Designing a minibinder against a Chryseobacterium DUF922 protein

The target is a DUF922 domain-containing protein from the Chryseobacterium group. Its binding site combines strands bearing aromatic, polar and acidic side chains, a helical face of serines and phenylalanines, and hydrophobic residues near the amino terminus.

Target sequence: MKYKLTIIIFFITFFSYSQTIEWKPDFKLQKKDFQGKIPDNTIDHAGTAYNIGYETISNSIWTGRMKIRTYAIFDKSLSWLNEAFYTDDLLNHEQKHFDIAQVFAYKLQNLINKEIKNSEDFSLKFSSLNKLIGDECLSFQEKYDTETDHGTILEVQKKYDKIIEELLKENSNTKD

The binder has 63 residues and meets this site with two helices and two strands.

Starting binder sequence: EPLTEEETIARNRRIAQEAADALRRGDLQAKGKALARLIEAAPGKLRIYEQGLDLFVFYTPPN

A model of the two together, with the target as the first chain:
């Protein structure tokens, strides 16, 4: 039960950012970014390990202000792709898992911008906002995989490609 | 006397552990309070995400 604590300590000290990729509008995942082992007994051809991360932009005891930036994270060591089944369509399907995570990172950012100005707001509100957005992201991700049949129904995949692109545009907030 | 870099990392690790413990027990308020204290205490940059019951914290000391 306590061996997870060692993992957290290990990540705090000196591990490279090279294990994770931050979502960027102009960046596309490549086969080489999927470095994880294929799970035993899977019927899937790929798996994308995504998260919504956050970092401090500024934090001041003197002003009491707190600025936080959110973004989607791709974990290279937990993401995997079976080379024997590679197609460009497979890679595109996995890219969209990462893009969906960014849609919800934008939604979380918008809520943070509205609700969290300082440390007290964060203490009272952040965990609920993060859970709400995380649950919504998970629900969308599950629907995405179910309806596209894990990307094998190409007509449905193309519809989701457009939906996700529009959601990225609608939810992006560049108003700093 | 200001804390050394090692002392700062050790303190931040302890606070991060409080947040991780709260995450594992499902205590959203305790998690939020511990994370707020971590952000206030860390002079450098923090990058944080959660996966299941695991909390991942990456700390970069200031220049």
């Amino acid at each position: 039960m306590k061996y997870k604590l060692t993992i957290i300590i290990f990540f705090i000290t000196f591990f490279s950012y090279s294990q994770t990729i931050e979502w960027k509008p102009d960046f596309k995942l490549q086969k080489k970014d999927f470095q994880g082992k294929i799970p035993d007994n899977t019927i899937d051809h790929a798996g994308t390990a995504y998260n919504i991360g956050y970092e401090t932009i500024s934090n001041s005891i003197w002003t009491g202000r707190m600025k936080i930036r959110t973004y989607a994270i791709f974990d290279k060591s937990l993401s995997w792709l079976n080379e024997a089944f590679y197609t460009d369509d497979l890679l595109n399907h996995e890219q969209k898992h990462f893009d969906i995570a960014q849609v919800f990172a934008y939604k979380l950012q918008n809520l943070i911008n509205k609700e969290i100005k300082n440390s007290e707001d964060f203490s009272l509100k952040f965990s609920s906002l993060n859970k709400l957005i995380g649950d919504e992201c998970l629900s969308f991700q599950e629907k995405y995989d179910t309806e596209t049949d894990h990307g094998t129904i190409l007509e449905v995949q193309k519809k989701y490609d457009k939906i996700i692109e529009e959601l990225l545009k609608e939810n992006s907030n560049t108003k700093d | 006397e200001p804390l050394t870099e090692e002392e700062t990392i050790a303190r931040n690790r302890r606070i991060a552990q409080e947040a991780a413990d709260a995450l594992r027990r499902g205590d959203l308020q305790a998690k939020g309070k511990a994370l707020a204290r971590l952000i206030e205490a860390a002079p450098g940059k923090l990058r944080i995400y959660e996966q299941g019951l695991d909390l991942f914290v990456f700390y970069t000391p200031p220049n």

All structures here are predictions, and each change in binding is a computational model's judgment of an interface, not a measurement. Every mutant is made from the current lead, the best binder so far, and its substitutions carry forward only if it replaces that lead.

The first mutant changes glutamate 40 to valine in the second helix and is about level by the score, so the starting design stays. Glu40 hydrogen-bonds to target Ser119, whereas valine cannot and only grazes it in a shifted pose. That bond appears dispensable.

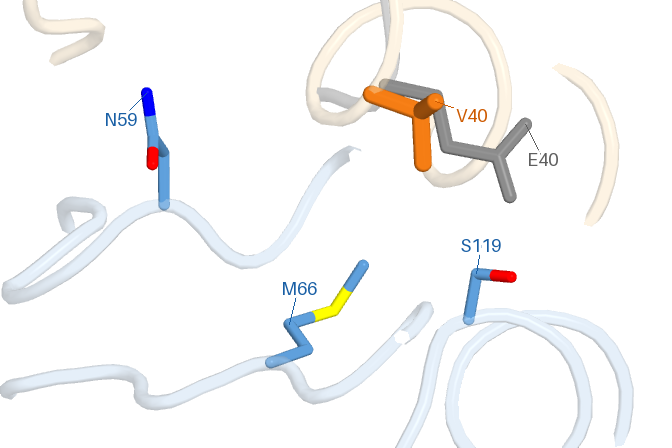
Glutamate 40 to valine, with the old side chain in gray, the new in orange, and target Asn59, Met66 and Ser119 in blue. Here and below, any dashes link polar atoms that lie close in one sampled model; the text goes by what most predictions agree on, which may be fewer bonds.

Changing glutamine 51 to arginine in the first strand is predicted to boost binding, and this mutant becomes the current lead. Glutamine only brushes target Asn51 and Leu78, while arginine rests against that leucine as the pose adjusts. Its longer side chain probably supplies the reach.

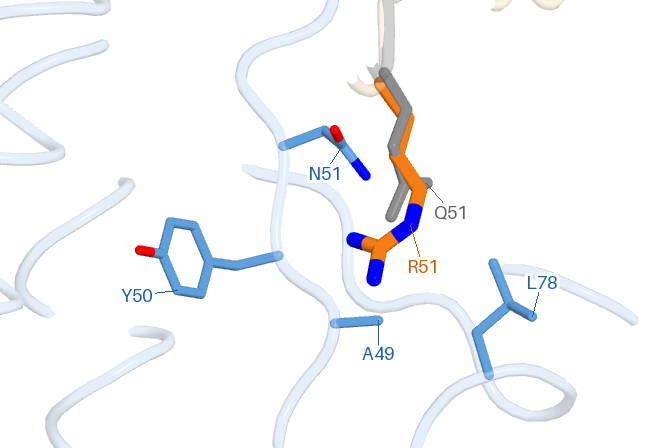
Glutamine 51 to arginine, with target Ala49, Tyr50, Asn51 and Leu78.

Arginine 13 to methionine in the first helix, with lysine 45 to arginine in the first strand, is inferior by the score. Met13 adds only a glancing contact with target Ile7, and Arg45 gives up the lysine's packing against target Glu55. Binder Arg47 settles against that glutamate but leaves target Tyr71. Either substitution could be responsible.

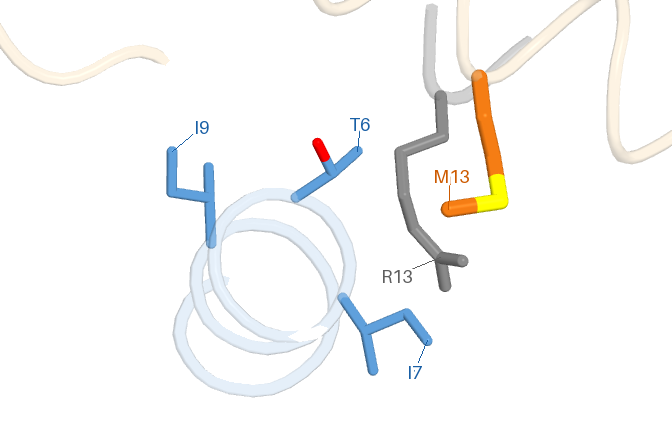
Arginine 13 to methionine, with target Thr6, Ile7 and Ile9.

Pairing glutamate 40 to glutamine with tyrosine 59 to asparagine is predicted to diminish binding. Gln40 preserves the hydrogen bond to target Ser119. In the second strand, Tyr59 lies against target Ile7, while Asn59 meets target Phe11 in a shifted pose. Losing the aromatic ring may outweigh the packing gained elsewhere, though this pair cannot establish that.

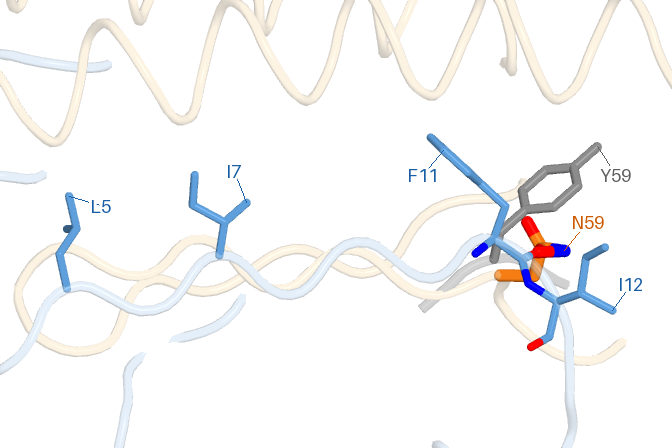
Tyrosine 59 to asparagine, with target Leu5, Ile7, Phe11 and Ile12.

Arginine 47 to glutamate and tyrosine 49 to leucine, both in the first strand, give a mutant far inferior by the score. In the current lead, Arg47 forms salt bridges with target Glu22 and Glu55, and Tyr49 lies against target Asn51 and Ile73. The mutant cannot be placed reliably, plausibly because an acid now faces other acids.

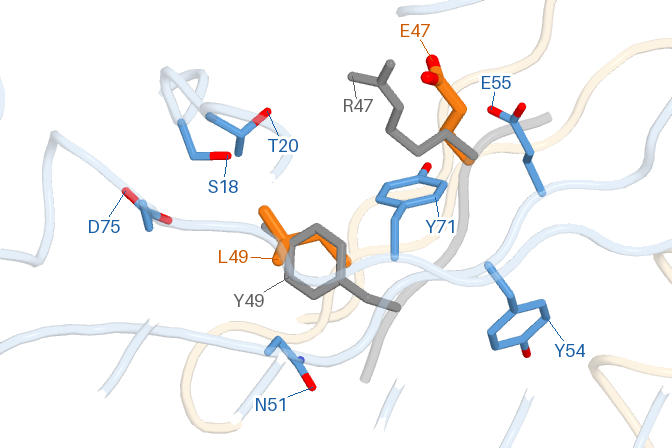
Arginine 47 to glutamate and tyrosine 49 to leucine, with target Asn51, Glu55, Tyr71 and Asp75.

Glutamate 40 to phenylalanine, together with leucine 55 to lysine in the second strand, is predicted to diminish binding sharply. A bulky ring replaces the polar partner of target Ser119, and a charge replaces a leucine that skims target Phe10. Either could be a poor match, but the pose is too uncertain to tell.

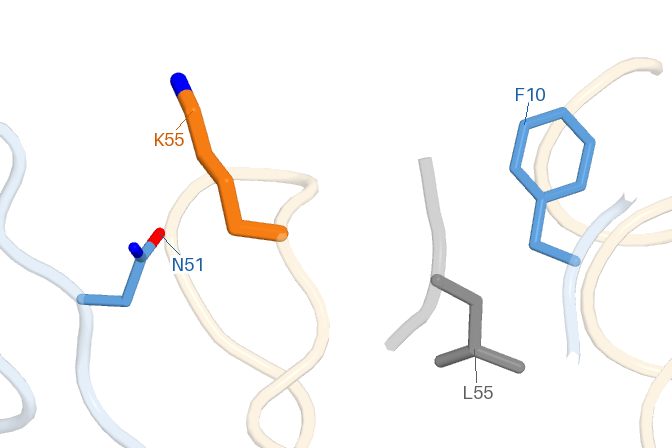
Leucine 55 to lysine, overlaid on the current lead's pose, with target Phe10 and Asn51.

On its own, lysine 31 to leucine in the second helix is far inferior by the score. Lys31 has only faint contact with target Ser127 and Asn130, and the mutant has no dependable pose. The contacts do not explain so large a loss.

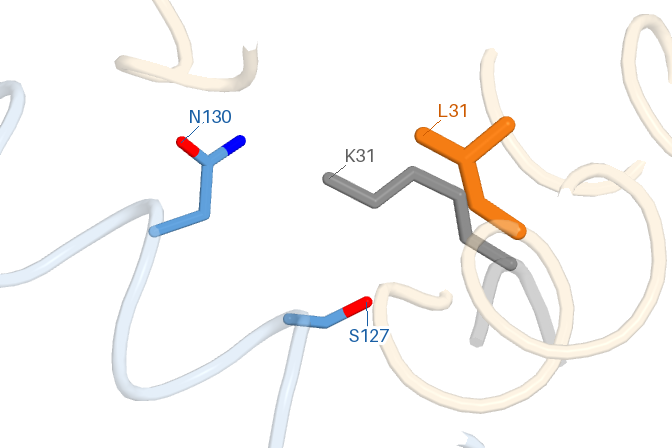
Lysine 31 to leucine, overlaid on the current lead's pose, with target Ser127 and Asn130.

The next mutant combines tyrosine 49 to phenylalanine with phenylalanine 56 to arginine and is predicted to diminish binding. Without the hydroxyl, Phe49 keeps target Ile73 but loses target Asn51. In the second strand, Arg56 trades aromatic packing against target Phe15 for a light touch on target Asp75. The pose also shifts, loosening the second helix's hold on target Ser127, so the cost may be spread widely.

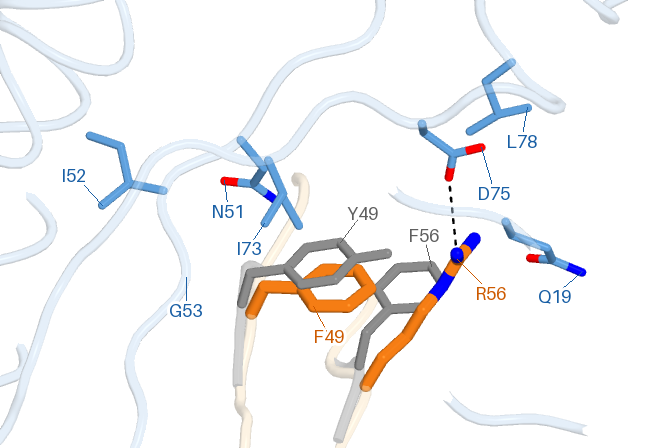
Tyrosine 49 to phenylalanine and phenylalanine 56 to arginine, with target Asn51, Ile73 and Asp75.

Leucine 28 to methionine in the second helix, plus glutamate 50 to aspartate in the first strand, proves far inferior by the score. Leu28 sits against target Ser127 and Lys131, with a backbone hydrogen bond to the serine, while Glu50 hardly engages the target. No trustworthy pose emerges for the mutant, so even chemically conservative substitutions can upset a prediction.

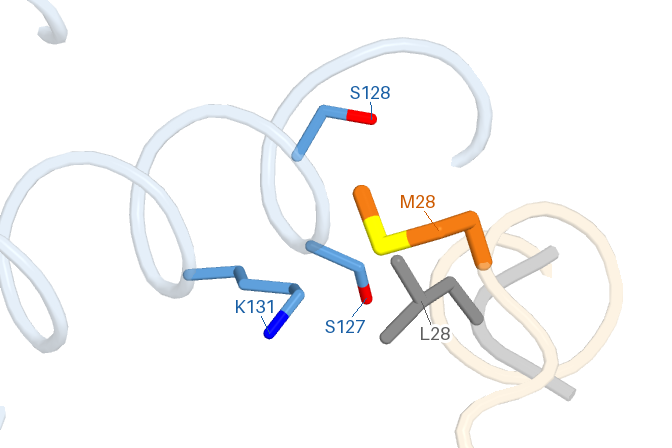
Leucine 28 to methionine, overlaid on the current lead's pose, with target Ser127, Ser128 and Lys131.

Changing glycine 32 to asparagine in the second helix and tyrosine 49 to threonine is predicted to diminish binding. Thr49 retains the tyrosine's partners, and Asn32 touches target Ser123 and hydrogen-bonds to target Ser127. However, the pose moves, and binder Leu28, Ala36 and Glu40 all give up contacts. A side chain in place of glycine may crowd this helical face.

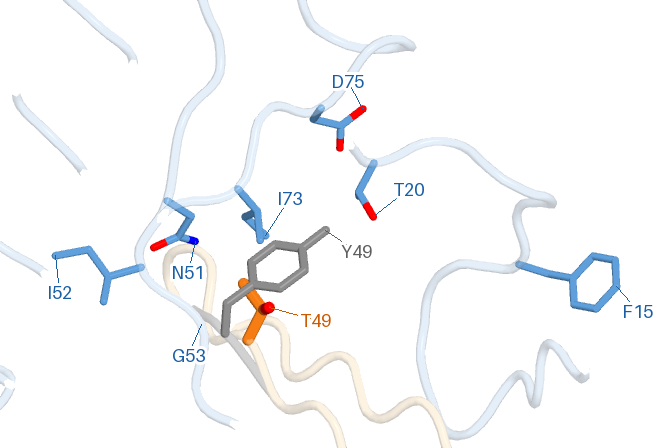
Tyrosine 49 to threonine, with target Asn51, Ile52, Gly53 and Ile73.

Arginine 47 to aspartate, made alone, is predicted to diminish binding greatly. It removes a side chain that pairs with target Glu22 and Glu55 and leans on target Tyr17 and Tyr71, leaving the pose unresolved. Both acids tried here accompany large losses, which suggests charge repulsion, perhaps compounded by shorter reach.

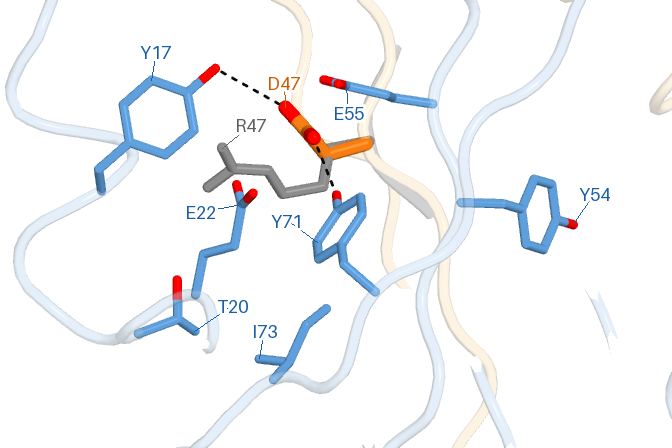
Arginine 47 to aspartate, with target Tyr17, Glu22, Glu55 and Tyr71.

With lysine 45 to glutamate and leucine 46 to lysine in the first strand, the binder is far inferior by the score. Lys45 lies against target Glu55, and Leu46 lightly touches the same target strand. The new contacts cannot be read with confidence, but repulsion between binder Glu45 and target Glu55 is one reasonable guess.

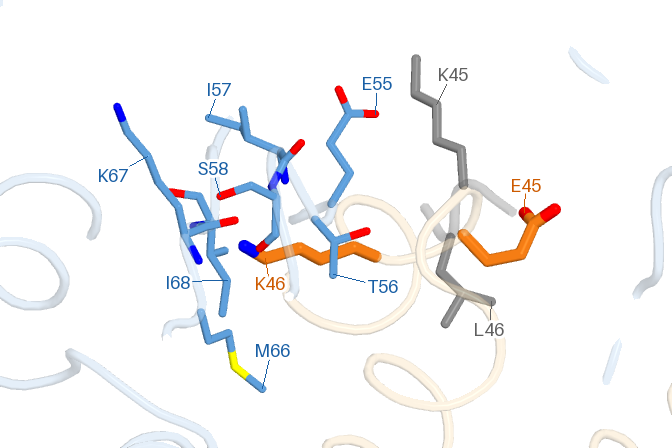
Lysine 45 to glutamate and leucine 46 to lysine, overlaid on the current lead's pose, with target Glu55, Thr56 and Met66.

In the second strand, phenylalanine 56 to threonine with valine 57 to phenylalanine is inferior by the score. Phe56 and Val57 rest against target Phe15 and Ile9, respectively. Thr56 merely brushes target Ser16, and Phe57 finds no stable partner, so moving the ring along the strand apparently sacrifices hydrophobic packing.

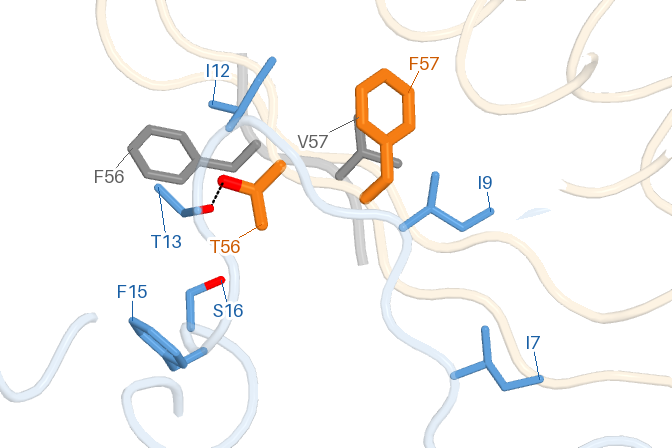
Phenylalanine 56 to threonine and valine 57 to phenylalanine, with target Ile9, Phe15 and Ser16.

In the first helix, isoleucine 9 to valine with asparagine 12 to leucine is superior by the score, and both join Arg51 in the current lead. The old residues contact target Ile7 and, faintly, target Ile9. Neither replacement touches the target consistently, and binder Arg47 loses its packing against target Tyr71, so contacts do not explain the gain. Leucine favors helices more than asparagine does and might steady the binder's fold.

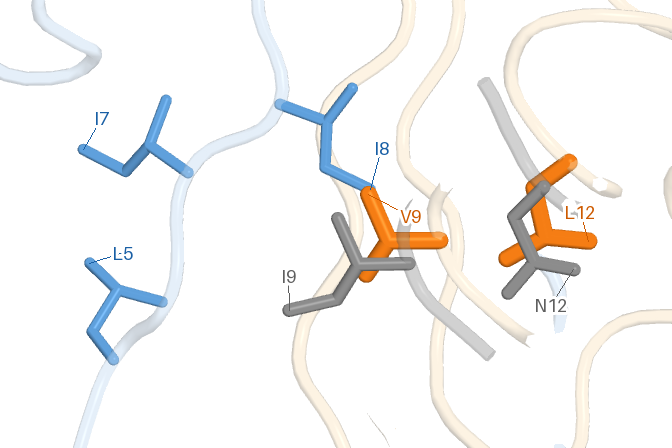
Isoleucine 9 to valine and asparagine 12 to leucine, with target Leu5, Ile7 and Ile8.

Lysine 31 to leucine, now with phenylalanine 58 to tyrosine in the second strand, leaves predicted binding about unchanged, and the current lead stands. Marginal contacts firm up in a shifted pose, with Leu31 against target Ser127 and Tyr58 against target Thr6 and Phe15. Binder Leu35 gains target Phe126, but binder Leu28 loses its backbone hydrogen bond. Added contacts need not mean a better design.

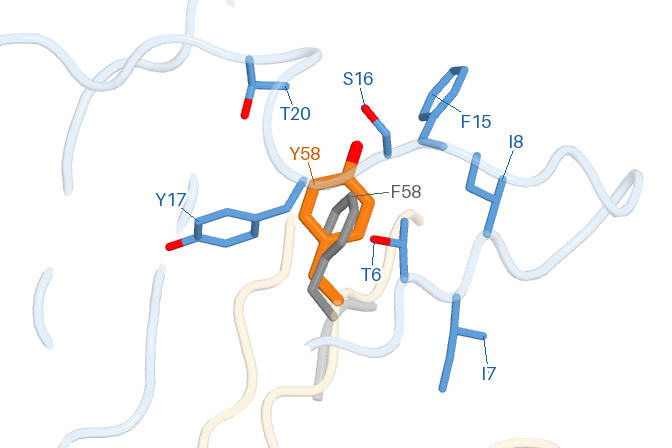
Phenylalanine 58 to tyrosine, with target Thr6, Ile7, Phe15 and Tyr17.

Leucine 28 to valine combined with glutamate 50 to tryptophan is predicted to diminish binding steeply. Trp50 lies against target Tyr54, Phe126 and Asn130, where glutamate offers little. The shorter Val28, however, loses both the packing and the backbone hydrogen bond at target Ser127. That loss may dominate, or the large ring may fit less well than its contacts imply.

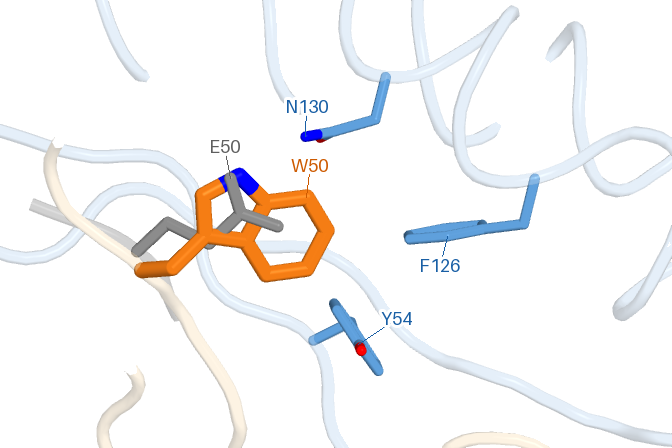
Glutamate 50 to tryptophan, with target Tyr54, Phe126 and Asn130.

Lysine 31 to leucine with isoleucine 48 to methionine in the first strand is predicted to boost binding, and both enter the current lead. Met48 keeps isoleucine's backbone pairing and packing with target Tyr54, while Leu31 settles against target Ser127. As the pose shifts, binder Leu28, Leu35 and Lys45 gain packing against target Lys131, Phe126 and Glu55, respectively, although Leu28 loses its backbone hydrogen bond. Leu31 has now appeared in a large loss, a tie and a gain, so its value seems to depend on the surrounding sequence.

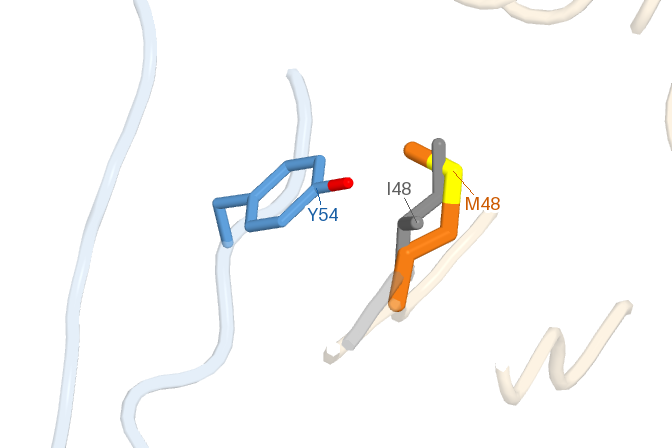
Isoleucine 48 to methionine, with target Tyr54.

This mutant is the best design overall and is far superior to the start by the score. It carries Val9, Leu12, Leu31, Met48 and Arg51, and its interface is predicted with confidence.

Final binder sequence: EPLTEEETVARLRRIAQEAADALRRGDLQALGKALARLIEAAPGKLRMYERGLDLFVFYTPPN

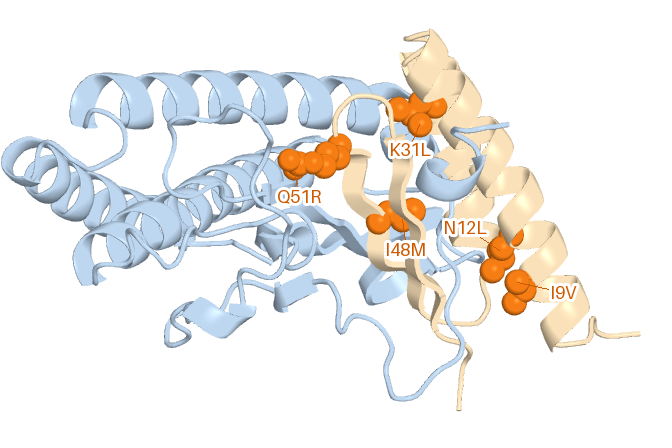
The final complex, with the target in pale blue, the binder in pale orange and side chains that differ from the start as orange spheres.

The predictions favor a binder whose first strand pairs with the backbone of target Tyr54 and offers it a hydrophobic side chain, here Met48. Along that binder strand, they favor positive Lys45 and Arg47 beside target Glu55, Tyr49 against target Asn51 and Ile73, and a long Arg51 reaching target Leu78. In the second helix, the favored design sets nonpolar Leu28, Leu35 and Ile39 against the target's helical face and keeps the tiny Gly32, with Leu31 bringing a gain only alongside Met48. Hydrophobic residues in the second strand suit the target's amino-terminal segment, and the binder's Val9 and Leu12 are favored as a pair despite lacking steady contacts.

The clearest thing to avoid is an acid at binder position 47. On the less direct evidence of paired substitutions, the predictions also disfavor an acid at binder position 45, polar replacements in the second strand, and changing binder Leu28 and Glu50 together.